Meeting a surface that is both greasy and acidic: a nanobody against an ATP synthase-type domain

How does a small binder hold a surface that is oily in one patch and negatively charged in the next? That is the problem posed by this target, the ATPase F1/V1/A1 complex alpha/beta subunit N-terminal domain-containing protein from an Armatimonadota bacterium. Greasy side chains need partners that shut out water, while acids and exposed backbone need charge or hydrogen bonds.

Everything below, structures and outcomes alike, is computed; nothing was measured in the laboratory.

Target sequence: MVVGKIWRISGPLVIAENMKGAQVYEVVEVGDEALIGEIIGLEGDRAIIQVYEDTGGLTVGEKVVGTGKPLLPY

Starting nanobody: QVQLVESGGGLVRTGGSLRLSCAASGSISSDVLWKWYRQAPGLQREWIATIRSQGPNRYASSVEGRFTGSRENEETVYLYLNNLEPEDTAVYYCEVVEKGILKRYWGQGTQVTVSS

The two are predicted to dock like this:
Amino acid sequence: MVVGKIWRISGPLVIAENMKGAQVYEVVEVGDEALIGEIIGLEGDRAIIQVYEDTGGLTVGEKVVGTGKPLLPY
Amino acid sequence: QVQLVESGGGLVRTGGSLRLSCAASGSISSDVLWKWYRQAPGLQREWIATIRSQGPNRYASSVEGRFTGSRENEETVYLYLNNLEPEDTAVYYCEVVEKGILKRYWGQGTQVTVSS
Repeated sequence: MVVGKIWRISGPLVIAENMKGAQVYEVVEVGDEALIGEIIGLEGDRAIIQVYEDTGGLTVGEKVVGTGKPLLPY
Repeated sequence: QVQLVESGGGLVRTGGSLRLSCAASGSISSDVLWKWYRQAPGLQREWIATIRSQGPNRYASSVEGRFTGSRENEETVYLYLNNLEPEDTAVYYCEVVEKGILKRYWGQGTQVTVSS
């Protein structure tokens, strides 16, 4: 289980660090609130995450928890 | 279709305690997040707790140490409200998020009123 931290917040995009072992398309829980997001890119140990909920309550340094699973196919 | 029903609200004096419950009707997966929010009149809805099936629960700083969430089973969670203050007066809502399919379900809320 990958556990990283929010490094940057830009609207619906969140960049997390310490995400080594995470995968593109992996569903992640973002922040203490556990907003649902999806990794759309990886750069080194950083993940670029599309968050599907309002990010207005997030702050830098909050945890990001990987699920190890993509969205379920239909 | 899943329906959520909150219950357990009521009138209580400052320093008192309540136990809220949120029960799901219908089938939900075991890999969900249970969240509690509250909304006082004229204010924005405030996140207060996230209860996970795996891993530690998380709480907003305004309630940490006083509120405790627990999962009764796959379809019911509780929120224990302790040492209540008048500022905790609000309608309390639960939400279930099915992570794998990005489905979210809300209840209609239960009123908590804390008198001085």

On the target, V27, A34, I36, L71 and L72 supply the greasy part, E29, D32, E33 and E53 the acids, and K69 a positive charge. The binder meets them mostly through its three CDR loops. Each step below is compared with the running best, which changes only when a variant is predicted to be better.

Q: Two substitutions come together: T50W in CDR2 and L102Q in CDR3. T50's side chain hydrogen-bonds to the backbone of target E33, and L102 sits against I36, Y52 and L71. Can you tell me whether the pair improves or worsens predicted binding to the target?

A: It worsens it, by a large margin, so the running best stays. The model no longer settles on a reliable placement, so there are no new contacts to read. Bulky W50 may not fit where a small threonine did, and Q102 puts a polar group among greasy neighbours; the pair cannot say which matters more.

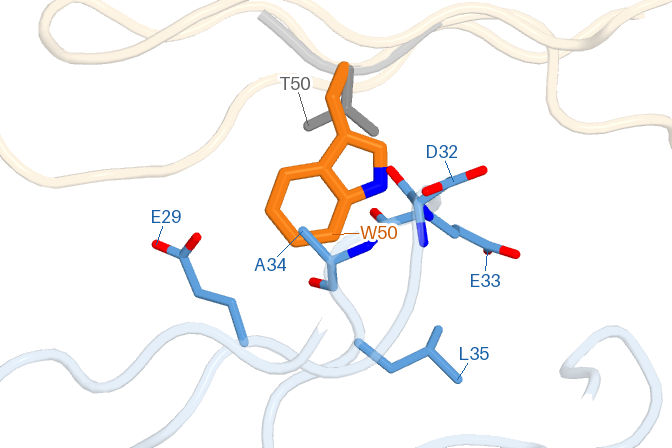
T50W near target residues E29, E33 and A34, laid onto the earlier design's pose, with the old side chain gray, the new one orange and the target blue. Dashes in these pictures mark polar contacts in a single prediction; the description keeps to bonds found in a majority of the models.

Q: G100, in CDR3, has no side chain, but its backbone hydrogen-bonds to the backbone of target L72. In what direction, if any, would G100T move predicted binding to the target?

A: Upward, and T100 joins the running best. The backbone hydrogen bond remains, and the new side chain rests on K69 and L72, though neighbouring I101 loses its contact with L72. The likely gain is extra contact surface where glycine offered none.

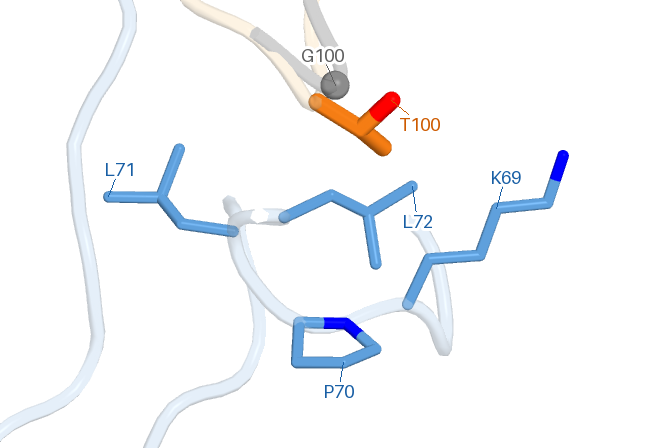
G100T beside target residues K69 and L72.

Q: L33V in CDR1 is paired with K99P in CDR3. L33 touches target A34; K99 lies along E29 and I36 and forms a salt bridge with E29. Is this variant predicted to be a stronger binder than the running best?

A: No, much weaker, and it is set aside. V33 keeps only faint contact with E29 and A34, and P99 only faint contact with V27, I36 and L71. Proline cannot replace lysine's charge opposite E29, a probable part of the loss, but the smaller V33 may contribute too.

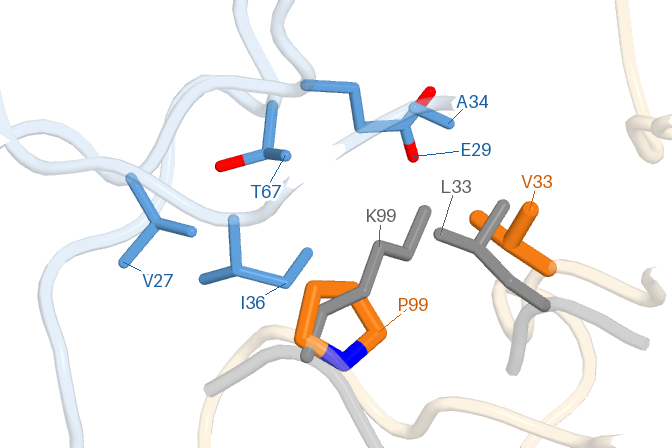
L33V and K99P near target residues E29, A34 and I36.

Q: In CDR3, L102Y comes with R104N. L102 nestles against target I36, Y52 and L71, while R104 lies against E53. Is the predicted interaction with the target likely to be reinforced by the pair?

A: No, it is likely left as is, and the running best stands. Y102 still covers I36 and Y52 and adds E53, but leaves L71; N104 has no lasting contact. A large aromatic ring probably serves here much as leucine does, though the pair could also hide two opposing effects.

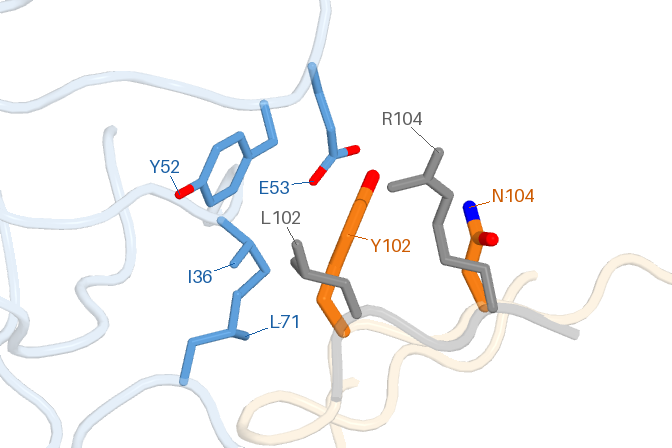
L102Y and R104N near target residues I36, Y52 and E53.

Q: G55V in CDR2 is joined by T100L in CDR3. G55 has no lasting contact with the target; T100 touches K69 and L72 and keeps the backbone hydrogen bond with L72. True or false: this variant is predicted to bind the target less tightly than the running best does.

A: False; it is predicted to bind more tightly, and both substitutions are carried forward. L100 keeps everything T100 had and also reaches V27, while V55 still touches nothing steadily. The larger greasy side chain at 100 is the likelier source of the gain, but a share from V55 cannot be excluded.

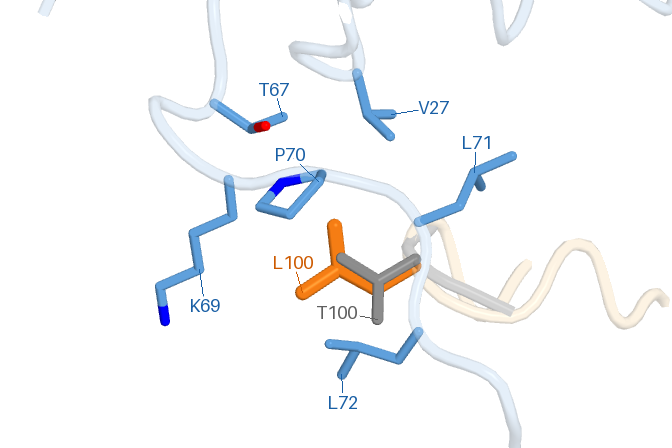
T100L beside target residues V27, K69 and L72.

Q: K99 lies along target I36 and pairs its charge with E29. Hypothetically, would K99V make this binder worse at binding the target or better?

A: Worse, by prediction, so lysine stays. V99 still touches I36 but gives up E29, and L33's new contact with E29 does not make up for it. The lost salt bridge is the likely reason.

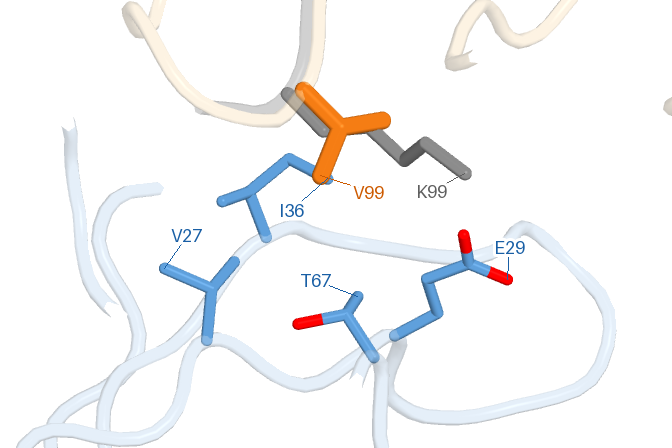
K99V near target residues E29 and I36.

Q: Two CDR2 residues change at once, T50N and R52V. T50's side chain hydrogen-bonds to the backbone of target E33, and R52 forms a salt bridge with E29. Can you tell me whether the pair improves or worsens predicted binding to the target?

A: It worsens it, by a large margin, and the running best is kept. The binder is modelled in a different pose, where N50 hydrogen-bonds to E29 and to the backbone of A34 and also touches I36, while V52 only grazes I36 and L71. Valine cannot answer E29's charge, which may be part of the trouble, but the shifted pose blurs the comparison.

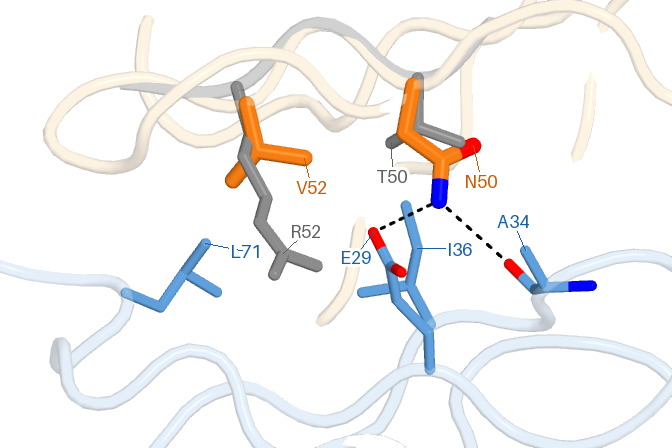
T50N and R52V near target residues E29, A34 and I36, with the old binder laid onto the new pose.

Q: L100 covers target V27, K69 and L72 and holds the backbone hydrogen bond with L72. In what direction, if any, would L100I move predicted binding to the target?

A: Downward, so leucine remains. I100 makes the same listed contacts, so they do not explain the drop. Isoleucine is the same size but branches closer to the backbone, and that shape may suit the spot less well.

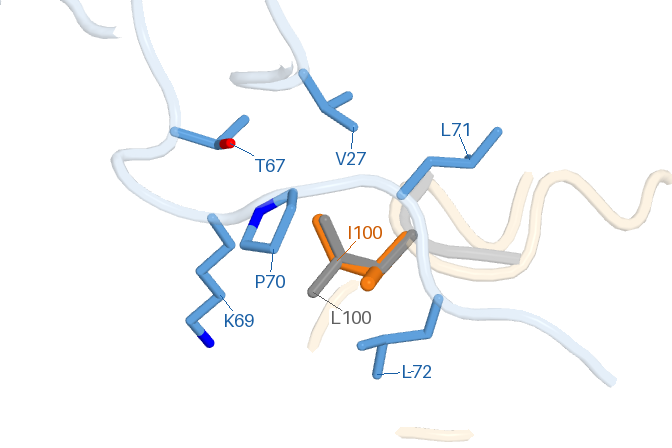
L100I beside target residues V27, K69 and L72.

Q: Neighbours in CDR3 change together in I101Q and L102H. I101 rests on target L72, and L102 on I36, Y52 and L71. Is this variant predicted to be a stronger binder than the running best?

A: No, weaker, and it is not kept. Q101 still touches L72, but H102 holds only Y52, and T50's new hydrogen bond to the backbone of D32 does not rescue the design. Histidine is more polar than leucine, probably a poor trade beside I36 and L71, though Q101 may share the blame.

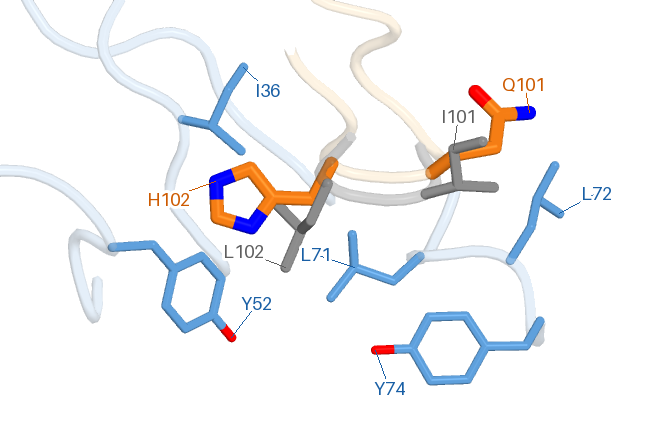
I101Q and L102H near target residues I36, Y52 and L72.

Q: L33, in CDR1, rests on target A34. Is the predicted interaction with the target likely to be reinforced by L33F?

A: No, it is likely left as is, and the running best stands. F33 spreads over E29, A34 and I36, and the binder's D31 gains a salt bridge with K69. Against that, K35 loses its hydrogen bond to the backbone of A34 and Y37 loses its bond to E33. The larger ring's added contact is probably offset by these losses.

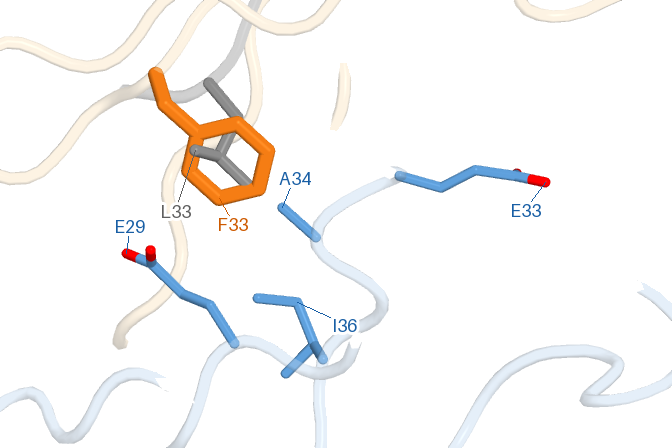
L33F near target residues E29, A34 and I36.

Q: K99 touches target E29 and I36 and forms a salt bridge with E29. True or false: the K99R variant is predicted to bind the target less tightly than the running best does.

A: True, it is predicted to bind less tightly, and lysine is kept. R99 preserves the same contacts and the salt bridge, so the contacts offer no clear explanation. Arginine's bulkier head may fit less comfortably, but that is only a guess.

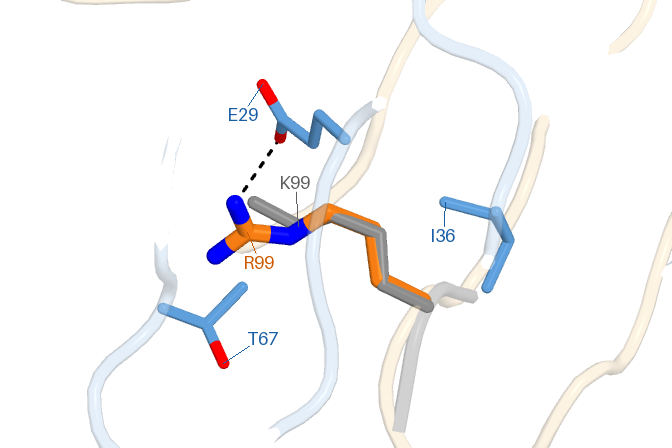
K99R near target residues E29 and I36.

Q: K35, in CDR1, uses its side chain to hydrogen-bond to the backbone of target E33 and A34. Hypothetically, would K35L make this binder worse at binding the target or better?

A: Much worse, by prediction, and the substitution is dropped. The model finds no dependable placement, so no new contacts can be described. Leucine is about as greasy as a side chain gets and cannot form those hydrogen bonds, which probably leaves the backbone there unsatisfied.

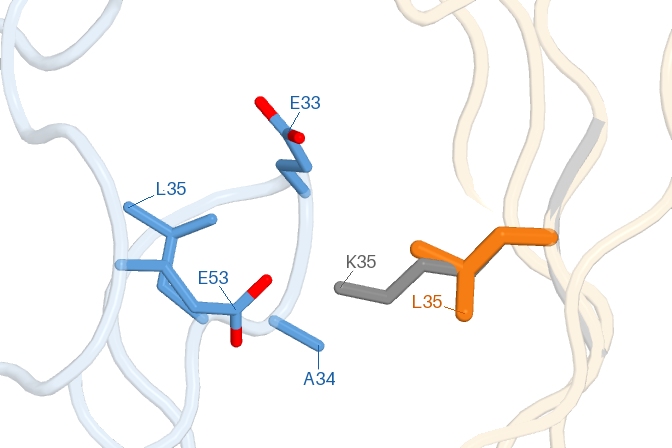
K35L near target residues E33 and A34, laid onto the earlier design's pose.

Q: The same lysine, with the same hydrogen bonds to E33 and A34, can instead have its charge reversed. Can you tell me whether K35E improves or worsens predicted binding to the target?

A: It worsens it, again by a large margin, and K35 stays. Here too the modelled placement is unreliable. A negative side chain near the target's E33 and E53 would probably be repelled.

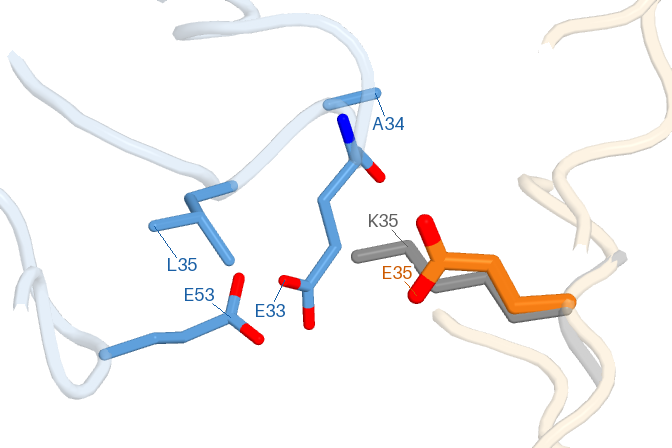
K35E near target residues E33, A34 and E53, laid onto the earlier design's pose.

Q: I101, in CDR3, rests on target L72. In what direction, if any, would I101S move predicted binding to the target?

A: No direction; it stays put, and so does the running best. S101 only grazes L72, while D31 gains a salt bridge with K69. The isoleucine's contact seems to contribute little, or the new salt bridge compensates for it.

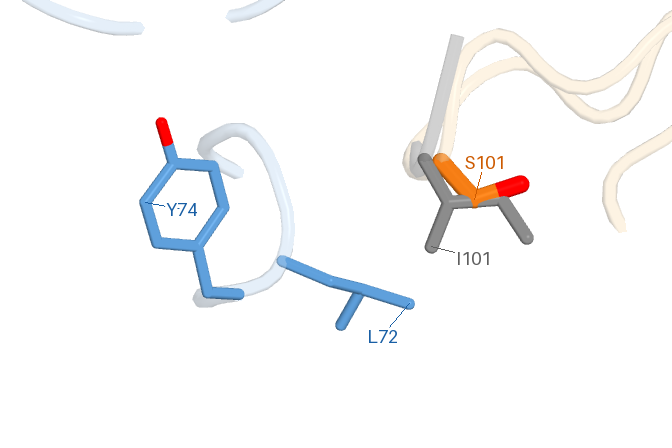
I101S beside target residue L72.

Q: L33M in CDR1 is paired with I101N in CDR3. L33 touches target A34, and I101 touches L72. Is this variant predicted to be a stronger binder than the running best?

A: No, equivalent, so nothing is carried forward. M33 reaches E29, A34 and I36, while N101 has no lasting contact. D31 again pairs with K69 and R52 touches A34, but Y37 loses its hydrogen bond to E33. Long, flexible methionine probably fills leucine's place adequately.

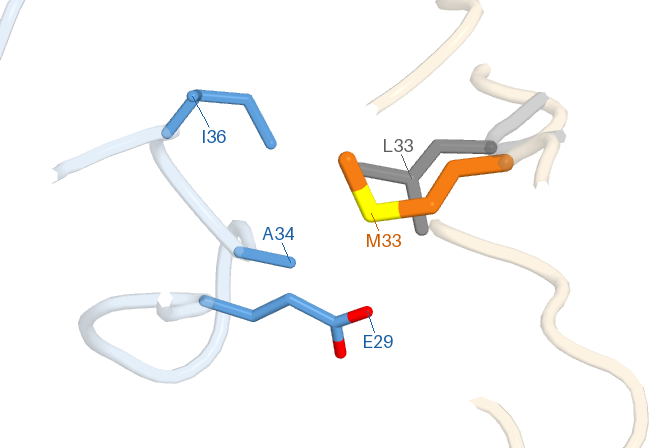
L33M near target residues E29, A34 and I36.

Q: R52Y in CDR2 comes with I101T in CDR3. R52 forms a salt bridge with target E29, and I101 rests on L72. Is the predicted interaction with the target likely to be reinforced by the pair?

A: No, it is likely undermined, and badly; the running best stays. Y52 has only slight contact with E29 and A34, and T101 only slight contact with L72, despite a D31 salt bridge with K69. Since I101S alone was neutral, the lost positive charge at 52 is the likelier cause, though I101T was not tried by itself.

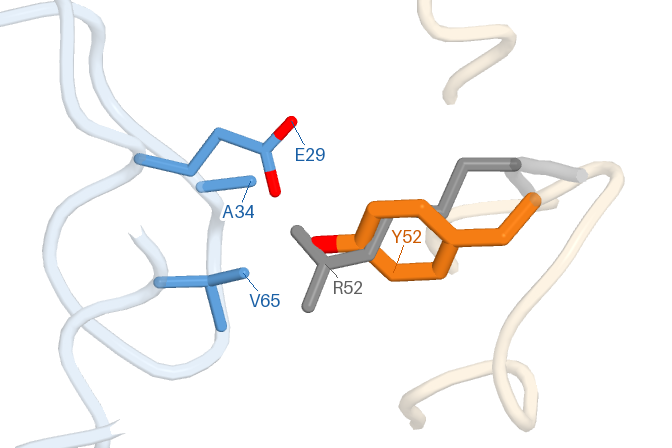
R52Y near target residues E29 and A34.

Q: Two arginines become serines, R58S in CDR2 and R104S in CDR3. R58 touches target D32 and forms a salt bridge with it; R104 does the same with E53. True or false: this variant is predicted to bind the target less tightly than the running best does.

A: False; it is predicted to bind more tightly, and both serines are adopted. S58 still touches D32 and its side chain hydrogen-bonds to the backbone there, while S104 has no lasting contact. R52 also gains a hydrogen bond to the backbone of G31. R58 was modelled near the target's K63 in the starting design, so easing that like-charge repulsion may help, but the two serines' effects are not separated.

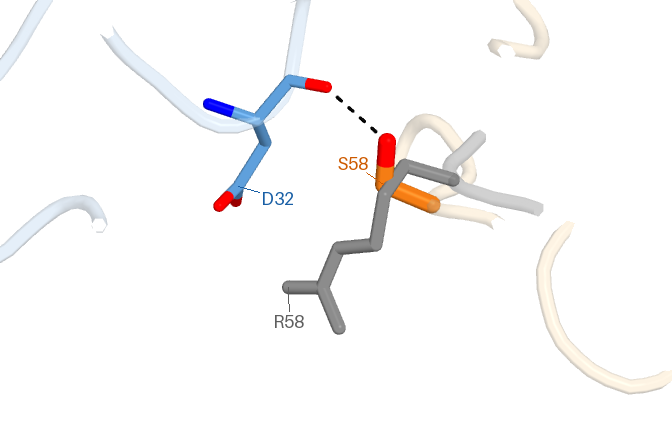
R58S beside target residue D32.

The overall best is therefore the design carrying G55V, R58S, G100L and R104S, predicted to be far better than the start.

Best design: QVQLVESGGGLVRTGGSLRLSCAASGSISSDVLWKWYRQAPGLQREWIATIRSQVPNSYASSVEGRFTGSRENEETVYLYLNNLEPEDTAVYYCEVVEKLILKSYWGQGTQVTVSS

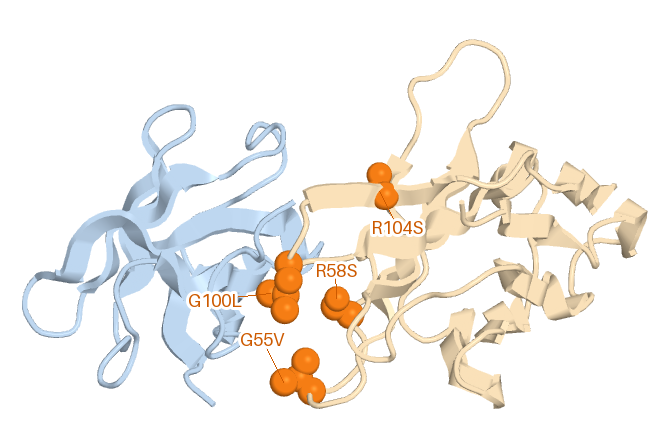
The whole final complex, with the target pale blue, the binder pale orange and the side chains that differ from the start shown as orange spheres.

Q: What does this target want from a binder?

A: The predictions favor positive charge in a few exact places. K35 should stay lysine, since both a greasy and an acidic replacement fail badly. K99 should too: valine and even arginine are worse, and proline fails in a pair. R52, facing E29, looks important, though both of its replacements came with other substitutions. More arginine is not automatically better, as the gain from R58S with R104S shows.

They also favor greasy side chains that fit. Position 100 prefers leucine over isoleucine, with a backbone hydrogen bond to L72 beneath it; threonine improves on glycine, and leucine arrived with G55V in a further gain. Position 102 suits leucine, perhaps tyrosine, while glutamine and histidine appear only in losing pairs. Position 33 accepts leucine, phenylalanine and probably methionine. Position 50 is best left as threonine, whose side chain bonds to the backbone of E33, although its replacements were tested only in pairs. Position 101 is more forgiving, since serine there is neutral.

What to avoid, then, is an acid at 35, the loss of lysine at 99, and, more tentatively, polar groups at 102 or bulk at 50. Matching contacts are no guarantee either: L100I and K99R keep theirs and are still predicted to be worse.